Designing a minibinder against a Coccomyxa DOT1 domain protein

An aspartate stands on one helix of the target, its negative charge about a turn away from a nonpolar alanine and leucine. The target is a DOT1 domain-containing protein from Coccomyxa, possibly a single domain of it, and the binder was a 68-residue miniprotein.

Target sequence: MARTYGEILESSFADVFALCDEDTLFLDVGSGRGLITAASVQQGGCYRAIGIEKYNDKLQESQELLASLPEDVQSKIEFLLGDFNDHDLTAMLQSYACTSLLMFCNNLAFQQGTNMRMSKNFRRAMNALPSVKITVVATTPLEALSDRLTDTISLDMTWAPGHMSQVYTWHGLSDVKAGVAA

Starting binder: MDEEFEKLFRKQRRRARNMGLGISDEELRAIVSTALAETIAASRRDGFTDISFARYFQKAVNRLISAR

The predicted pose of the binder on its target:
């Protein structure tokens, strides 16, 4: 089967990055050539970023991008070869001492079983780490997480402008709101 | 709620430093304060979700930085 993928366009980066705060780990599942992953630190203000990409040629492109960045930006970004579902998300979040996670999942081409395993991994992490704020932006619905669907956002993707994407949340999107209204 | 404003400010300061914008902390605090006031007013009018609030706020900050 031919690889089928696309990527989010730069015109929509700000809409995703609005969801991160100063303590946020950005996790890009299917990071491709790494553009939004790197931008999350450089433009988005995320604390650190990890991109996970299963295709070696795309990973090599992302490593080239990484090498082109200033050292202090570079040190906050990591690209990993492999399948997200081969990682223990709970252990990953604990190893980074993460208090907030923004996950971008461009899962349009993922098989249903992959999406189901991913959804189970998210739920395990949520249950194990009740103090960690988790936000997931998925380009295709994650049906097993429907009880956590908080919003939708329209994102410009290489295959479709304004692609309706889903936002799932755990442990306090209210922390994103400014407290000035007190 | 000074603590919540400082969280918003520190995120924007990190962004500005990483982007090399050369904006002073004083100017950026004013921008964050203005963007927040605009967003609160819009939310009172339109009833934003937490996510819509965050998105509107970030767009306001970006606009105000660009208008410099």
């Amino acid at each position: 089967m031919a690889r089928t993928y696309g990527e989010i366009l730069e015109s929509s980066f700000a809409d995703v990055f609005a969801l991160c705060d100063e303590d946020t780990l950005f996790l890009d599942v299917g990071s491709g050539r790494g553009l939004i992953t790197a931008a999350s630190v450089q433009q988005g203000g995320c604390y650190r970023a990890i991109g996970i990409e299963k295709y070696n040629d795309k990973l090599q492109e992302s490593q080239e991008l990484l090498a082109s960045l200033p050292e202090d930006v570079q040190s906050k970004i990591e690209f990993l070869l492999g399948d997200f579902n081969d990682h223990d998300l709970t252990a990953m979040l604990q190893s980074y001492a993460c208090t907030s996670l923004l996950m971008f999942c461009n899962n349009l081409a993922f098989q249903q079983g992959t999406n189901m395993r991913m959804s189970k991994n998210f739920r395990r992490a949520m249950n194990a780490l009740p103090s960690v704020k988790i936000t997931v932006v998925a380009t295709t619905p994650l049906e097993a997480l429907s009880d956590r669907l908080t919003d939708t956002i329209s994102l410009d993707m290489t295959w479709a402008p304004g692609h309706m994407s889903q936002v799932y949340t755990w442990h306090g999107l209210s922390d994103v709101k400014a407290g000035v209204a007190a | 709620m000074d603590e919540e404003f400082e969280k918003l400010f520190r995120k924007q300061r990190r962004r500005a430093r990483n982007m090399g914008l050369g904006i002073s902390d004083e100017e950026l605090r004013a921008i964050v304060s203005t963007a927040l006031a605009e967003t609160i007013a819009a939310s009172r009018r339109d009833g934003f979700t937490d996510i819509s609030f965050a998105r509107y706020f970030q767009k306001a900050v970006n606009r105000l930085i660009s208008a410099r």

All structures and outcomes here were computed, and none was measured in an experiment. Each variant was built on the running best and compared with it. At first this was the starting binder, which could not be placed reliably on the target.

1. D50G with I51W, in the binder's third helix, was predicted to be damaging. The pair removed an acid and put a bulky indole beside a flexible glycine. Neither design had a dependable binding position, so contacts could not explain the result.

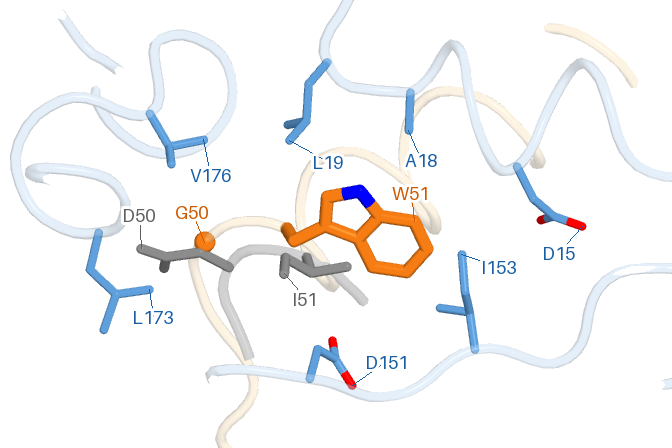
D50G and I51W near target D15, A18, L19 and D151, with old side chains gray, new ones orange and target residues blue. In every panel, a dashed line is a polar contact in that particular model; the text goes by what most predictions agree on, which may be fewer bonds.

2. R10H in the first helix and L36F in the second weakened the modelled interaction. Both brought in rings, and histidine largely gave up arginine's positive charge. With placement still uncertain, neither could be singled out.

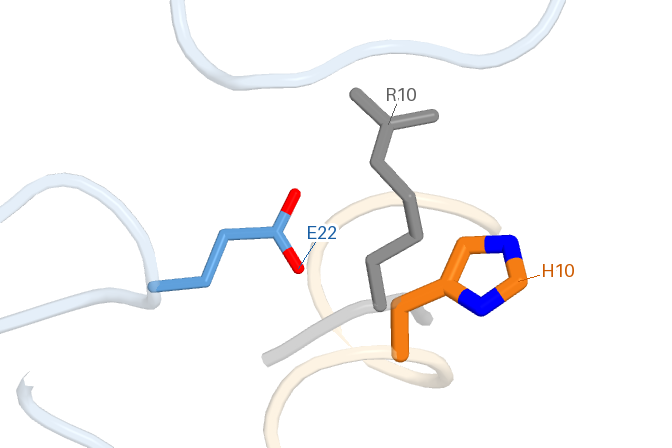
R10H beside target E22.

3. T49V, in the loop before the third helix, gave a predicted loss. Valine has nearly threonine's shape but lacks its hydroxyl. That group may have mattered, though no trustworthy complex emerged to show how.

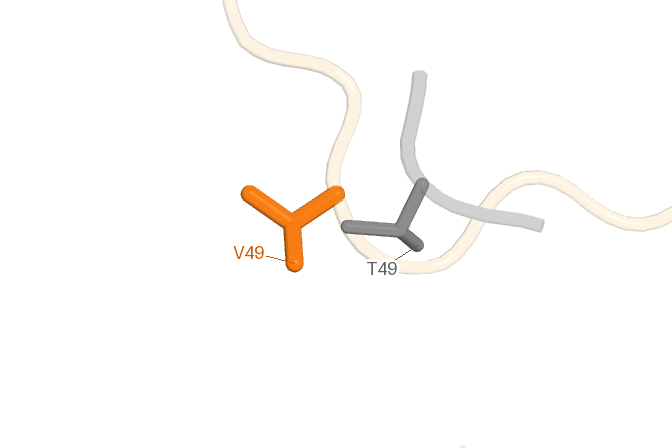
T49V, with the old binder laid onto the new pose and no target residue near enough to draw.

4. S52E was also predicted to be damaging. It replaced a small polar side chain in the third helix with a longer, acidic one. The binder remained unsettled, leaving the cause unknown.

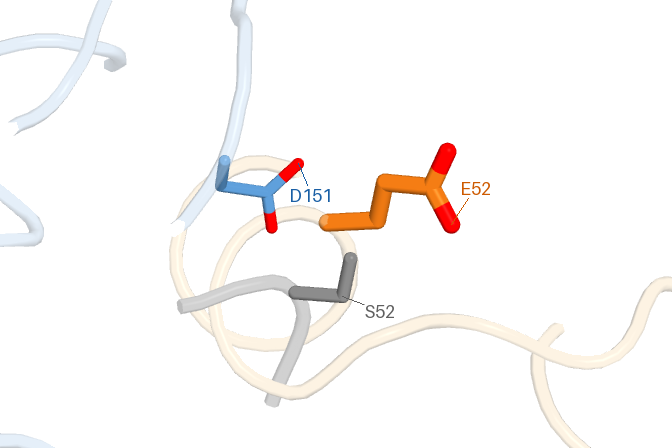
S52E beside target D151.

5. With L8K and M19Q in the first helix and L36I in the second, the modelled interaction got weaker. Two nonpolar side chains became polar, which could affect folding as well as binding, but there were no reliable contacts to interpret.

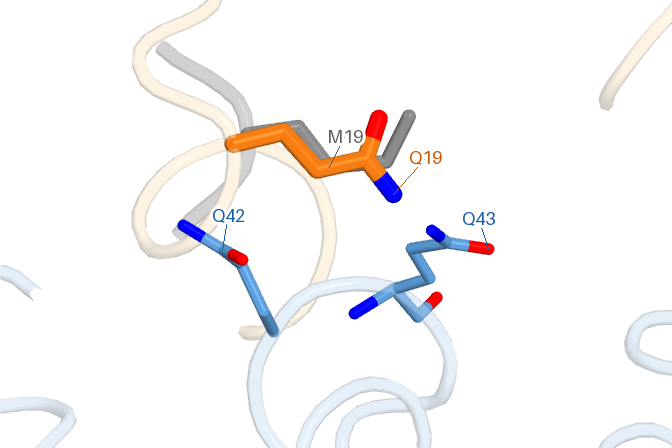
M19Q near target Q42 and Q43.

6. R14N in the first helix, with A54Q and R55Y in the third, produced a predicted loss. The binder gave up two positive charges and still found no convincing position.

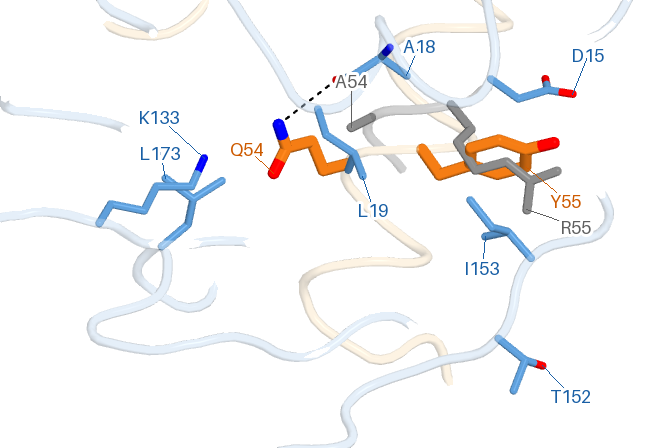
A54Q and R55Y among target D15, A18, L19, K133 and I153.

7. R14W with K59Y was predicted to be damaging. Aromatic rings replaced basic side chains in the first and third helices, again without a defined interface. The starting binder remained the running best.

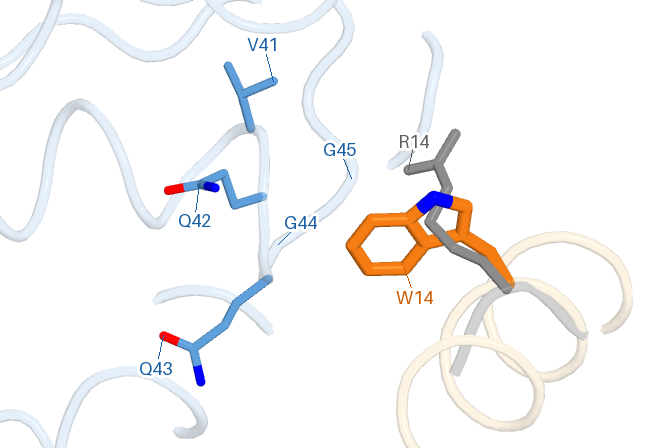
R14W near target V41 through G45, with the old binder laid onto the new pose.

8. M1I, at the binder's amino terminus, gave a large predicted gain and became the running best. The binder now had a credible position on the target, yet I1 itself made no lasting contact. The effect was presumably indirect, and the contacts did not account for it.

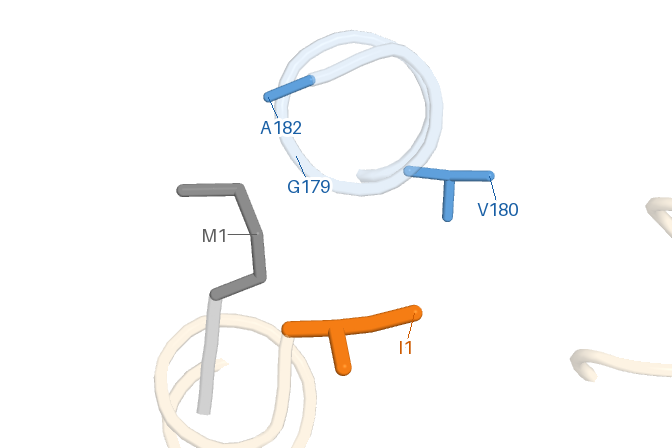
M1I near target G179, V180 and A182.

9. D50E with A54K, both in the third helix, was predicted to be advantageous, and both were carried forward. Binder D50 had rested against target K177, whereas E50 only grazed target K133. Binder K54 kept the alanine's contact with target A18 but brought its positive charge close to that of K133.

Binder E4, F48 and I51 also lost their contacts with target G179, K177 and L173, respectively. Release from the target's carboxy-terminal tail was evidently affordable, but these changes offered no clear reason for the improvement, and neither mutation was tested alone.

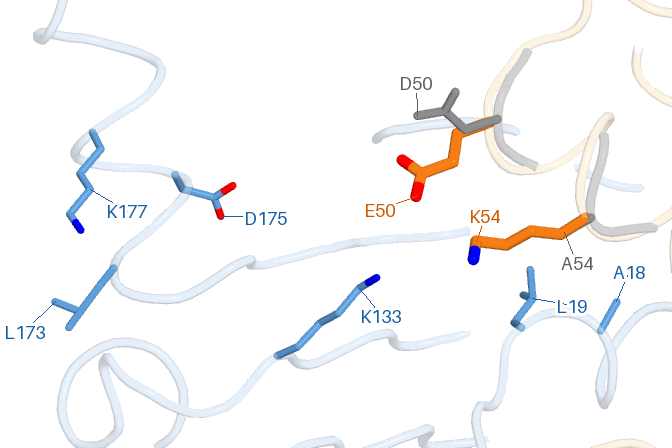
D50E and A54K near target A18, L19, K133 and K177.

10. I51T made the modelled interaction weaker. Binder I51 had lain against target L19, D151 and V167, and the smaller, more polar threonine kept only the first two. Binder K54 picked up target L19, while binder N18 lost target V73. Reduced nonpolar contact plausibly explained the cost in this setting, and the running best kept isoleucine.

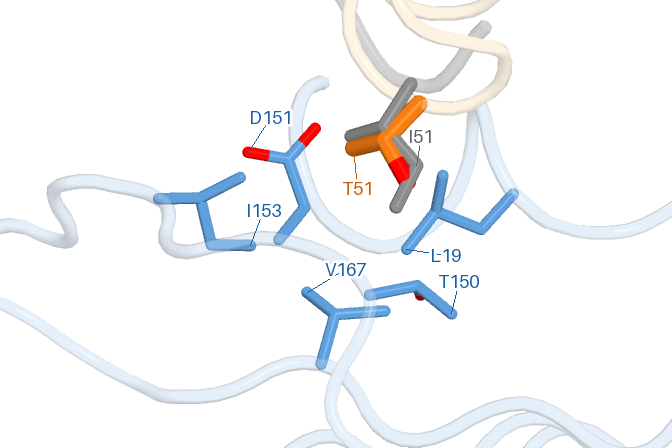
I51T among target L19, D151, I153 and V167.

11. R15N with S52H brought a large predicted loss. Binder R15, in the first helix, had hydrogen-bonded to the backbone of target Q43 and lain along Q43, G44 and G45, whereas binder S52 had only brushed target D151. The variant could no longer be placed reliably. Asparagine may have been too short to replace arginine, although the bulkier histidine could also have contributed.

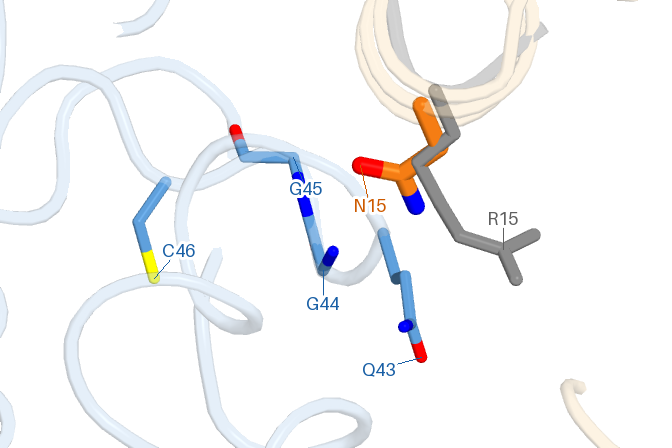
R15N near target Q43, G44, G45 and C46, with the variant laid onto the earlier design's pose.

12. R15L with M19S was predicted to be severely damaging. Leucine's side chain cannot donate the hydrogen bond that binder R15 made, and serine offers little of the surface that binder M19 had set against target Q43. The defined binding position again disappeared. Together, the two substitutions at position 15 suggested a need for a long hydrogen-bond donor, though each came with a second mutation.

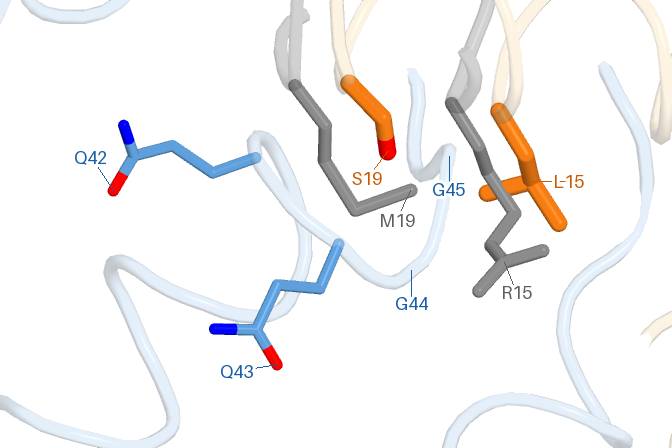
R15L and M19S beside target Q42, Q43, G44 and G45.

13. After K59Q, the modelled interaction got much weaker. Binder K59, in the third helix, had formed a salt bridge with target D15, and the neutral glutamine made only glancing contact there. Because this mutation came alone, it was good evidence that the charge pair mattered.

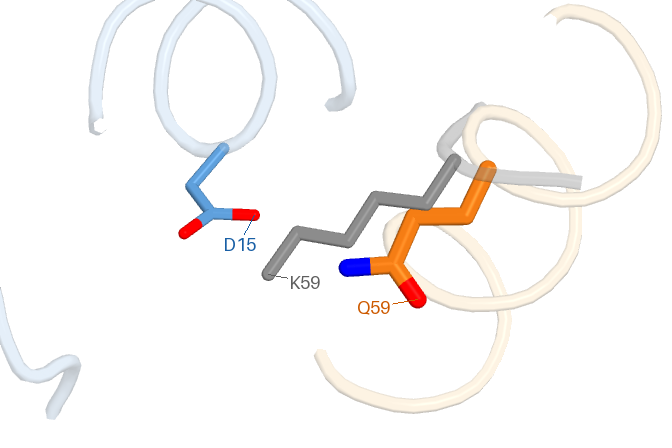
K59Q beside target D15.

14. K54G with R55K caused a large predicted loss. Binder K54 had touched target A18, while binder R55 had lain across target D15, A18 and I153 and formed another salt bridge with D15. No dependable placement survived, even though position 55 stayed positive. Lysine may have been a poor substitute for arginine's broad, flat guanidinium group, or glycine may have loosened the helix and removed useful contact.

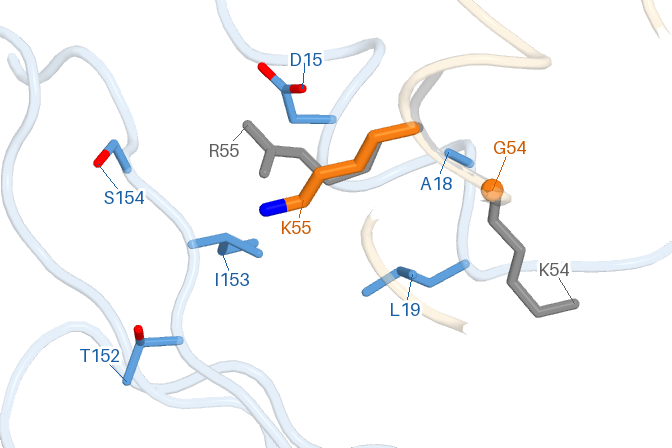
K54G and R55K near target D15, A18, L19 and I153, with the variant laid onto the earlier design's pose.

15. I1S, I51T and Q58F together were predicted to be advantageous and became the running best. Position 1 still had no persistent partner. Binder T51 touched only target D151, giving up L19 and V167, while binder K54 gained contact with target L19. In the third helix, binder Q58 had reached only target A18, but F58 spread across A14, F17 and A18.

An aromatic ring suits that nonpolar patch. Since I51T alone had been a predicted loss, Q58F was a plausible source of the gain, but its contribution was not separated from the others.

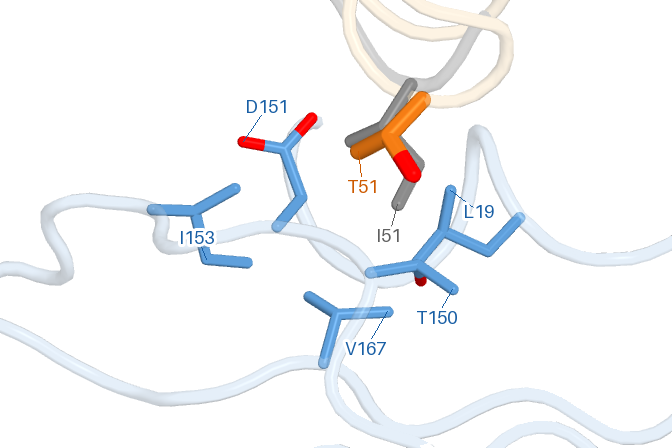
I51T near target L19, T150, D151, I153 and V167.

This last variant was the best overall, carrying M1S, D50E, I51T, A54K and Q58F relative to the start. Its modelled interaction was much stronger than the starting binder's, and its interface was predicted with confidence.

Final binder: SDEEFEKLFRKQRRRARNMGLGISDEELRAIVSTALAETIAASRRDGFTETSFKRYFFKAVNRLISAR

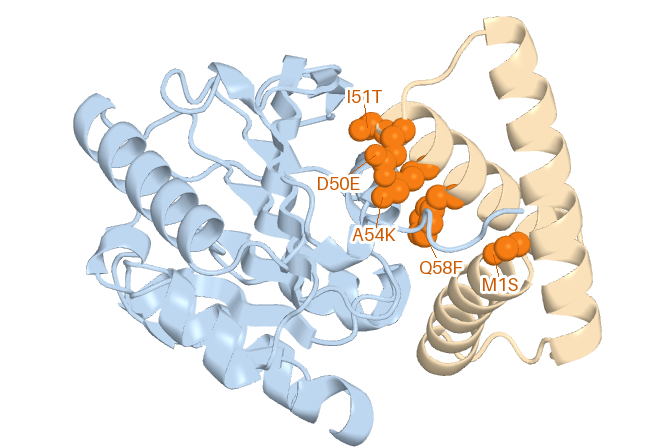
The final complex, with the target pale blue, the binder pale orange and side chains that differ from the start as orange spheres.

For this target, the predictions favored two binder helices with long, basic side chains. In the third helix, K59 and R55 both paired with target D15, and the clearest evidence was for a positive charge at 59. Aromatic F58 covered target A14, F17 and A18, and binder K54 lay against target A18 and L19 despite the like charge of nearby K133. In the preceding loop, binder T49 hydrogen-bonded to target D151. Binder T51 touched the same residue, although isoleucine was favored there in the direct comparison.

In the first helix, the predictions favored hydrogen-bond donors that reached the target's backbone. Binder K11 bonded to target F17 and C20, R14 to E22 and G45, R15 to Q43, and N18 to V41. Binder R10 added a salt bridge with target E22, and binder M19 supplied nonpolar contact with target Q43. None of these first-helix residues was tested alone.

The predictions argued most directly against neutralizing binder position 59. With less certainty, they also disfavored shortening R15, replacing R55, putting glycine in the third helix or removing the hydroxyl of T49.